Substitutions in a Minibinder Against a Bacterial MarR-Type Protein

The target is a bacterial HTH marR-type domain-containing protein.

Target sequence: MKMEYQVGFLLSRATGAMNNFVNRILKENGLADISVAYFAVLQALWDNDGISISDLGEKAKLEKSTMTSLIDRMEGAGLLKREDHPTDRRSYKIFLTPRGEELEEKLDQVVSMAYNHLTRGVPEKDLQKAIAICKKLIENAE

Starting binder sequence: MSRRFRIVMKARHKERVKVHDLIVSERDLAAMLRGAEGAADKFIEENPGFPGEIIVSISVTELPQ

In silico complex, binder last:
């Protein structure tokens, strides 16, 4: 397989495999309704609750089209809720529910233990290179 | 029926404590034990400078079906 085909194919396969692993751990810990896709949004809200959808998208580094469907699913999972913006009725603020607030500790444990396994045998320098490469690929595609 | 296990990693250095407490299936037990070991290693790295004892424990308990 040519190198340029391998980049796209293997990144997709690696992401799927890592997500499947983490999702199995989530399921065993009573979190089957939590998706790895939610992590960036949850992390942003744990850092700063009660922000607009626009600010949340910037903080989570997600596109607006992705944000709308993701917020709908997370609200349906009881993790967050929309509330009226105090000064702009056409804008919503996003707040964590009690469940969403309480998940931080458990999800940090899942990520920590899963990440330490998944990256074993990869020198930190190479992991940093892989991150930089992924960021560059995203930039070039935008 | 898949066997299930509770893995608890505790690391302590002076007043600093880290606990990871997760349930895994038999399929993922070995992988997550490696994850627990890695988390303990990171705790040791993040608490540079001696002195003092670093206590690490990892326990595995099989859960009832």
């Amino acid at each position: 397989m040519k190198m340029e085909y391998q980049v796209g194919f293997l990144l997709s396969r690696a992401t799927g495999a890592m997500n499947n692993f983490v999702n199995r751990i989530l399921k065993e810990n009573g979190l089957a309704d939590i998706s790895v896709a939610y992590f960036a949004v949850l992390q942003a809200l744990w850092d700063n609750d009660g922000i607009s959808i626009s600010d949340l998208g910037e903080k989570a580094k997600l596109e607006k089209s992705t944000m709308t469907s993701l917020i709908d699913r997370m609200e349906g999972a009881g993790l967050l809720k929309r509330e009226d913006h105090p000064t702009d009725r056409r804008s919503y603020k996003i707040f964590l529910t009690p469940r969403g607030e309480e998940l931080e500790e458990k999800l940090d444990q899942v990520v920590s233990m899963a990440y330490n396994h998944l990256t074993r045998g990869v020198p930190e320098k190479d992991l940093q290179k892989a991150i930089a490469i992924c960021k560059k690929l995203i930039e070039n595609a935008e | 029926m898949s066997r299930r296990f509770r893995i608890v990693m505790k690391a302590r250095h002076k007043e600093r404590v880290k606990v990871h407490d997760l349930i895994v299936s038999e399929r993922d037990l070995a992988a997550m034990l490696r994850g627990a070991e890695g988390a303990a290693d990171k705790f040791i790295e993040e608490n540079p400078g001696f002195p003092g004892e670093i206590i690490v424990s990892i326990s595995v308990t099989e859960l009832p079906q």

All structures and binding effects here are predicted by computation, and none is measured.

1. The first step combines R4N and R34L. Binder R4 forms a salt bridge with target E28, while R34 hydrogen-bonds to target H117 and lies against the like-charged R120. The variant's predicted interaction loses strength against the starting design, which remains the current lead. L34 still touches R120, but the salt bridge and hydrogen bond are gone, losses that probably outweigh a new bond from binder S25 to target E28.

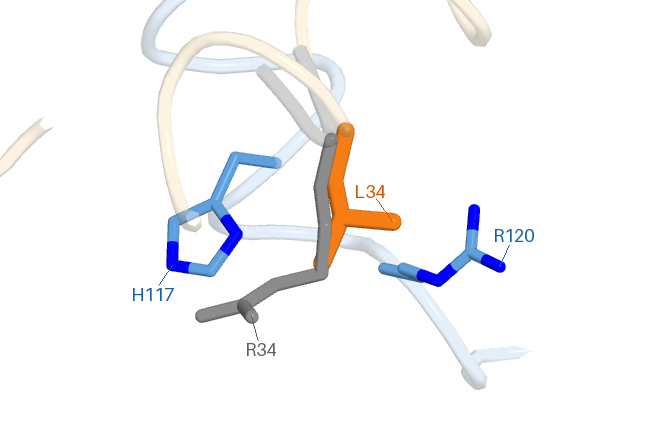
R34L beside target H117 and R120, with the old side chain gray, the new one orange and target residues blue. These views use one predicted model apiece and draw its polar contacts as dashes; some don't hold up in repeat predictions, and the text doesn't count them.

2. D28Y and A31G come next. Binder D28 rests on target F21 and I25 and pairs with R24, while A31 touches F21 and H117. With both substitutions, the complex is expected to be far less stable. No reliable binding arrangement emerges. Tyrosine trades a complementary charge for bulk and glycine tends to loosen helices, so either could be responsible.

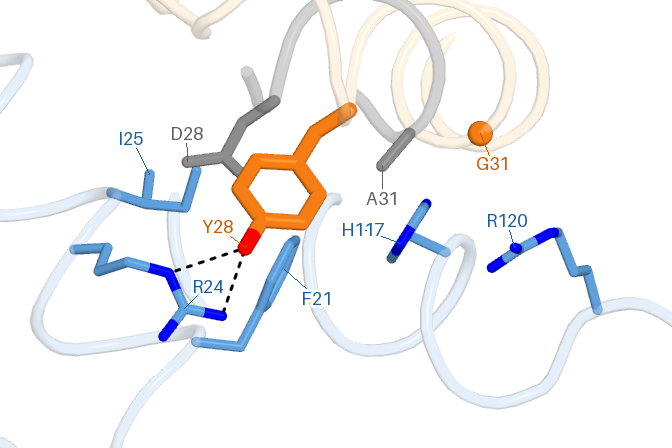
D28Y and A31G with target F21, R24, I25, H117 and R120.

3. R34D reverses the charge of the arginine beside target H117 and R120. Predicted binding improves, and the variant becomes the current lead. D34 keeps the hydrogen bond to H117, packs against it and forms a salt bridge with R120, while binder M32 gains contact with target A114. Turning repulsion into attraction is the likely benefit.

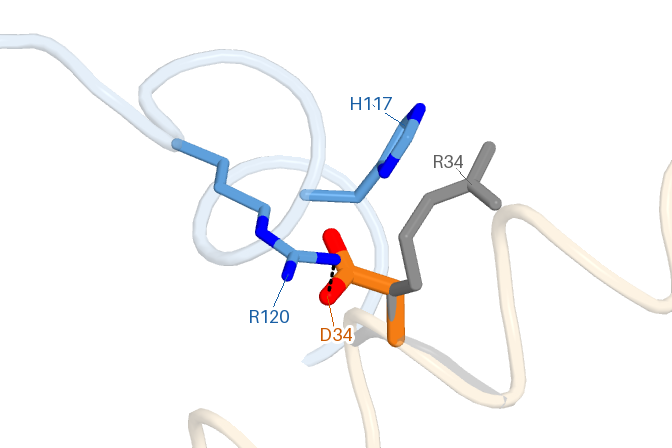
R34D with target H117 and R120.

4. V19I and A39V alter two marginal contacts: binder V19 grazes target Q109, and A39 grazes S112 and N116. When both are introduced, modelled binding improves, so both are carried forward. I19 remains peripheral, whereas V39 settles against target S112 and M113, and binder H20 stops packing on S112. Valine plausibly fills the space better, although its contribution is not isolated.

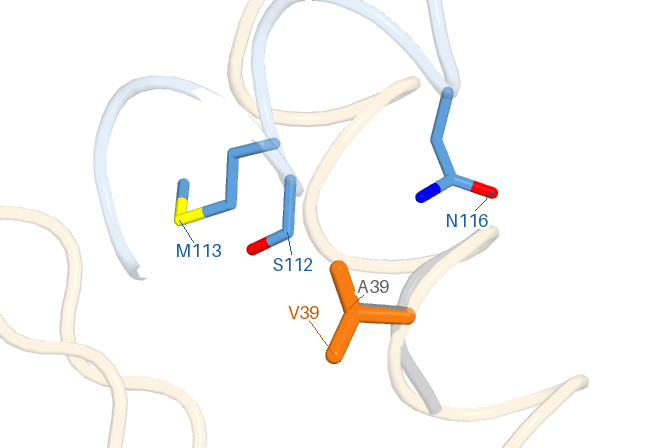
A39V with target S112, M113 and N116.

5. A36E replaces a binder alanine that lies against target M113. The computed effect on binding is a large reduction. The variant has no dependable placement on the target, probably because a longer, charged side chain fits poorly against the nonpolar methionine.

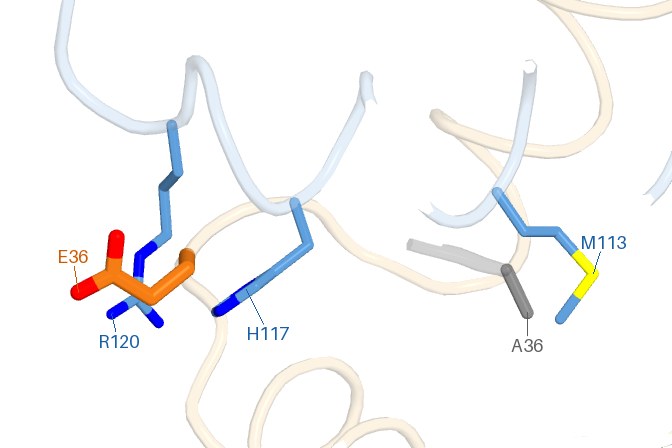
A36E overlaid on the earlier design's pose, with target M113, H117 and R120.

6. K42S shortens a binder lysine that packs against target N116. The predicted interaction keeps about the same strength, and the current lead stands. Serine only brushes N116, suggesting that this contact contributes little.

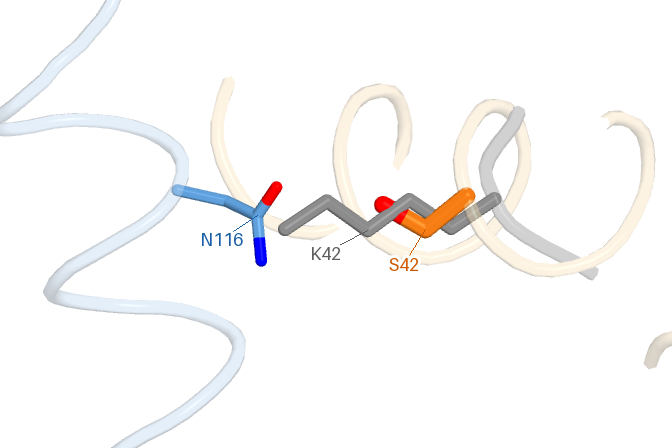
K42S with target N116.

7. M1P changes a binder residue with no lasting target contact, and R27G removes a side chain that lies against target R24 despite their shared charge. Assuming the binder acquires both, the modelled complex is less stable, and neither is kept. Neither new residue engages the target. Lost packing or a more flexible helix may cost more than relieving the repulsion gains, though M1P could also contribute.

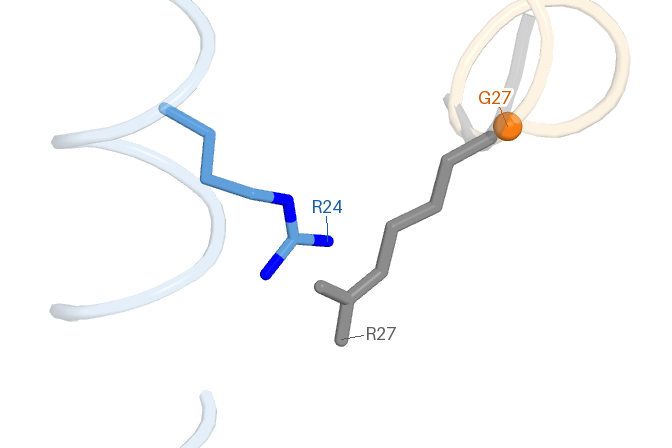
R27G with target R24.

8. D28W and V39M enlarge two binder residues: D28 meets target F21, I25 and R24, and V39 meets S112 and M113. The prediction is for much weaker binding than in the current lead. No convincing complex is found. As in step 2, an aromatic ring displaces the salt-bridging aspartate, but again a second substitution may share the blame.

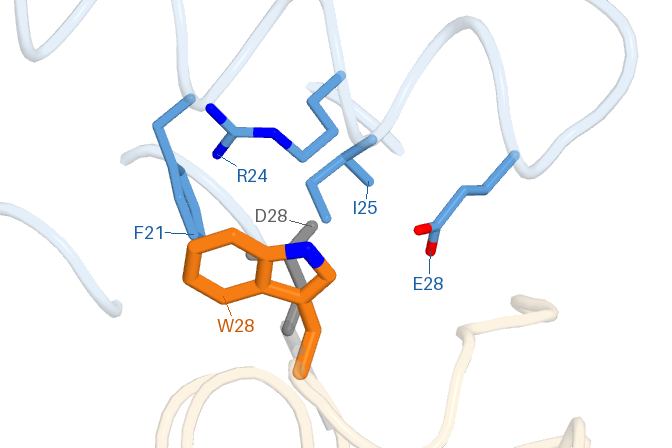
D28W with target F21, R24, I25 and E28.

9. A31P is paired with E37R. Binder A31 touches target F21 and H117, while E37 has no persistent partner on the target. With the pair introduced, predicted binding is essentially unchanged, and the current lead is retained. P31 preserves both contacts, R37 makes none, and binder D34 loses some packing against target R120. Proline often disrupts helices but appears tolerated here.

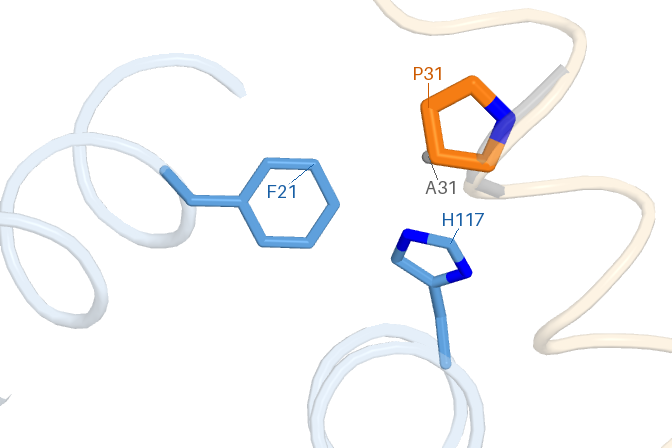
A31P with target F21 and H117.

10. D34R and V39A restore two starting residues, replacing the aspartate that engages target H117 and R120 and the valine against S112 and M113. The expected effect is a reduction in binding, so D34 and V39 stay. R34 again faces the positive R120 and A39 scarcely reaches the target, although binder H20 regains its packing on S112. Since I19 is still present, the result supports the value of D34, V39 or both.

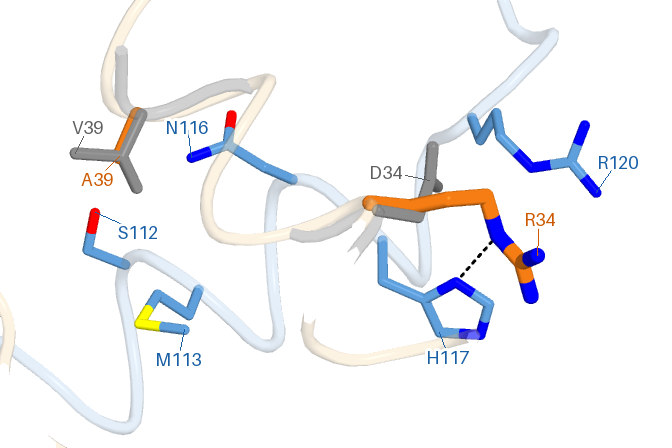
D34R and V39A with target S112, M113, N116, H117 and R120.

11. L22Q and V39I follow. Binder L22, on a strand, nestles among target N29, Q109, V110 and M113, while V39 touches S112 and M113. The computed interaction loses much of its strength. The binder's position becomes uncertain. A polar amide may suit the leucine's partly nonpolar site poorly, and isoleucine may crowd position 39.

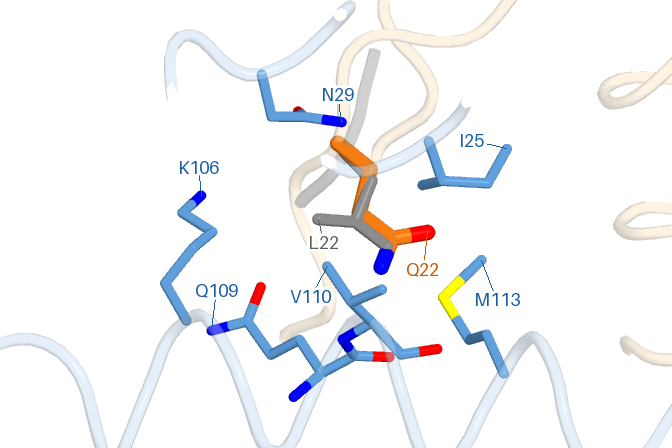
L22Q overlaid on the earlier design's pose, with target I25, N29, K106, Q109, V110 and M113.

12. M32F and G35A add bulk along the binder helix. M32 contacts target F21, I25, M113 and A114, and G35 skims M113, N116 and H117. With both in place, the complex is predicted to be much less stable. A35 gains packing on M113, but F32 no longer reaches A114. Binder H20 also loses its hydrogen bond to target S112, and L22 and D28 lose contact with target N29 and F21, respectively. These scattered losses suggest that the added bulk keeps the binder from seating closely.

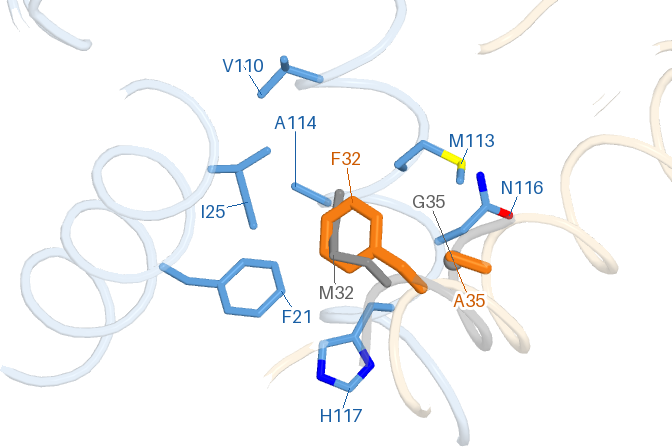
M32F and G35A with target F21, I25, V110, M113, A114, N116 and H117.

13. I23L alters a binder residue whose backbone hydrogen-bonds to target N29, and A36R replaces the alanine against M113. Relative to the current lead, modelled binding is greatly weakened. No trustworthy arrangement results. Leucine could in principle make the same backbone bond, so suspicion falls on R36. Together with step 5, this suggests that long side chains of either charge are unsuitable there.

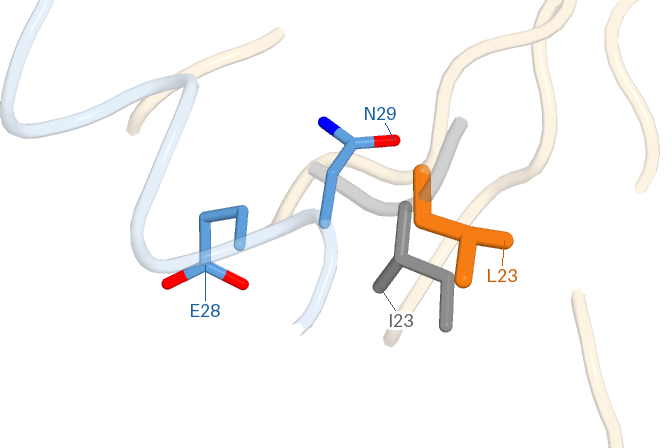
I23L with target E28 and N29.

14. A31P, at the alanine touching target F21 and H117, is now combined with P48K, in a binder loop with no steady target contact. When these are introduced, predicted binding improves, and the variant becomes the current lead. P31 retains both contacts and K48 adds none, so the contacts do not explain the gain. Given the neutral result in step 9, proline alone cannot be credited.

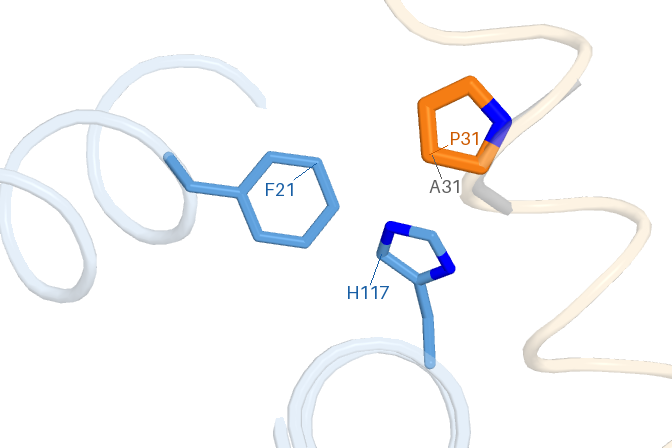
A31P with target F21 and H117.

15. L22F and R27Y introduce two aromatic rings. Binder L22 sits among target N29, Q109, V110 and M113, and R27 lies against R24. The predicted effect is a large loss of binding. The model cannot place this binder with confidence. With step 11, this hints that position 22 needs leucine's shape as well as its nonpolar character, though neither step changes it alone.

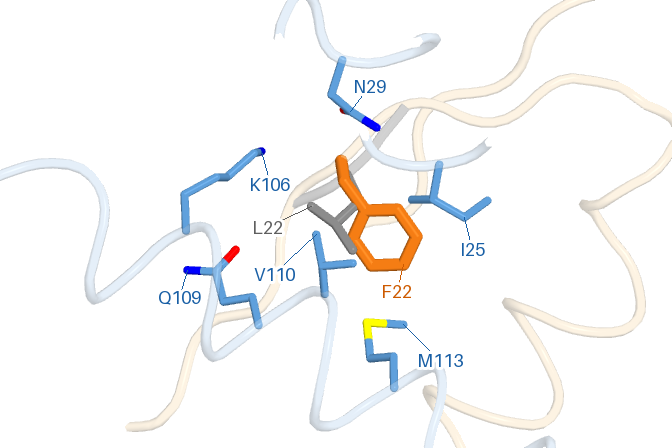
L22F with target I25, N29, K106, Q109, V110 and M113.

16. K14G and G49D change binder loop residues that make no sustained contact with the target. The modelled interaction is about as strong as that of the current lead, and neither is adopted. The new residues also stay clear of the target, consistent with the neutral result.

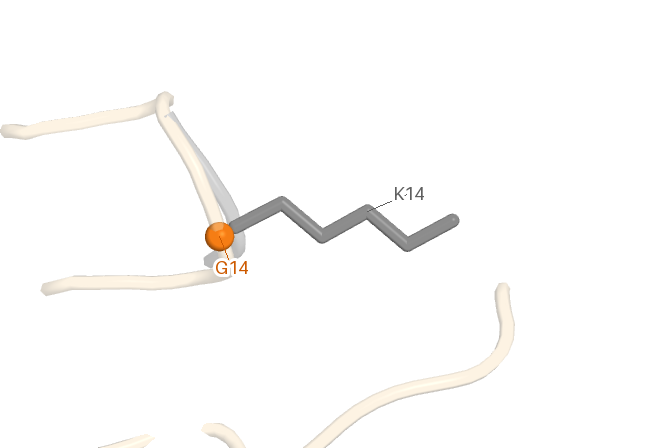
K14G, with no target residue near enough to be drawn.

17. G38I adds a branched side chain where the binder just grazes target N116. With this substitution, the complex is expected to be about as stable as before, so glycine stays. I38 packs against N116 without evident benefit, which suggests, like step 6, that packing on this polar residue matters little.

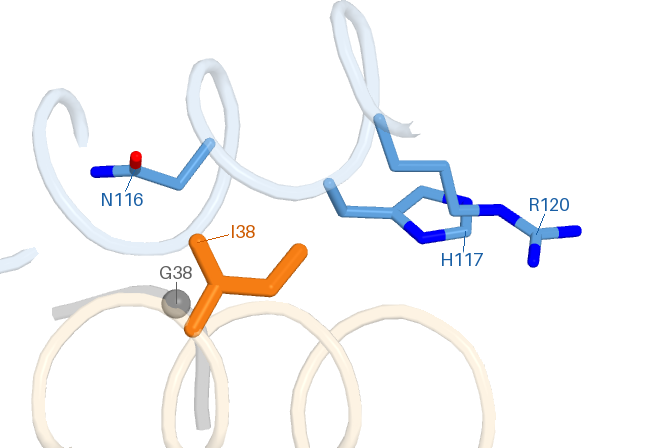
G38I with target N116, H117 and R120.

18. V56T changes a residue in the binder's third strand that has no regular target contact. Binding is predicted to be far weaker than in the current lead. T56 does not engage the target either, yet the binder shifts. R4 loses its salt bridge to target E28, I7 leaves target M113 and H20 stops packing on target Q109. Binder D28 gains a backbone hydrogen bond to target H117 but approaches the like-charged E28. The new hydroxyl may disturb the binder's own packing and so affect the interface indirectly.

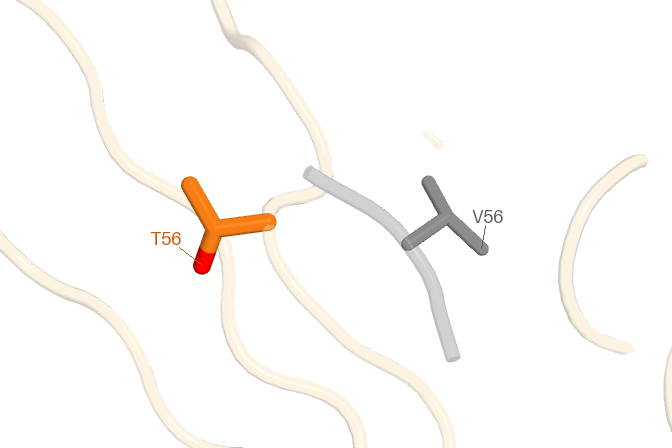
V56T with the old binder overlaid on the new pose and no target residue near enough to be drawn.

The best design is the lead from step 14, carrying V19I, A31P, R34D, A39V and P48K. It has a confidently modelled interface and is predicted to bind far better than the starting design.

Final binder sequence: MSRRFRIVMKARHKERVKIHDLIVSERDLAPMLDGAEGVADKFIEENKGFPGEIIVSISVTELPQ

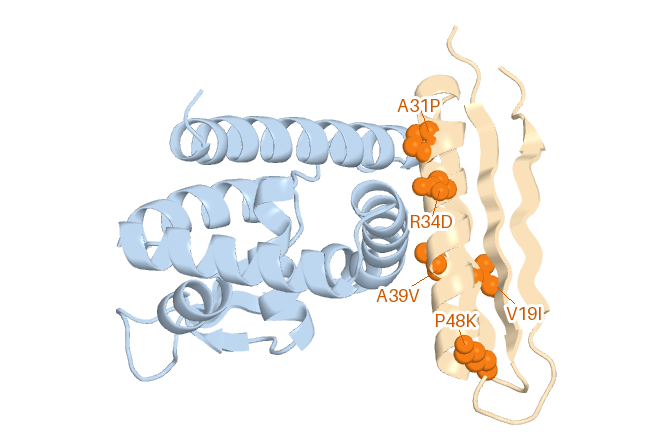
The final complex, with the target pale blue, the binder pale orange and side chains that differ from the start shown as orange spheres.

The predictions favor a close nonpolar fit around target M113 and the neighboring F21, I25, V110 and A114. The binder supplies this through I7, L22, M32, a small A36 and a compact V39, with alanine or proline at 31 against target F21 and H117. Around this patch, the favored design matches charges: binder D34 pairs with target R120, D28 with target R24, and R4 with target E28. Hydrogen bonds join binder H20 to target S112, D34 to target H117, and the strand at binder positions 21 and 23 to target K106, Q109 and N29.

The same predictions argue against a positive charge at binder position 34, a long charged residue at 36 and threonine at 56. Less firmly, because the evidence comes from paired substitutions, they disfavor aromatic rings at 22, 28 and 32, glutamine at 22, glycine at 27 and anything larger than G35 or V39. Extra packing on target N116 brings no predicted advantage.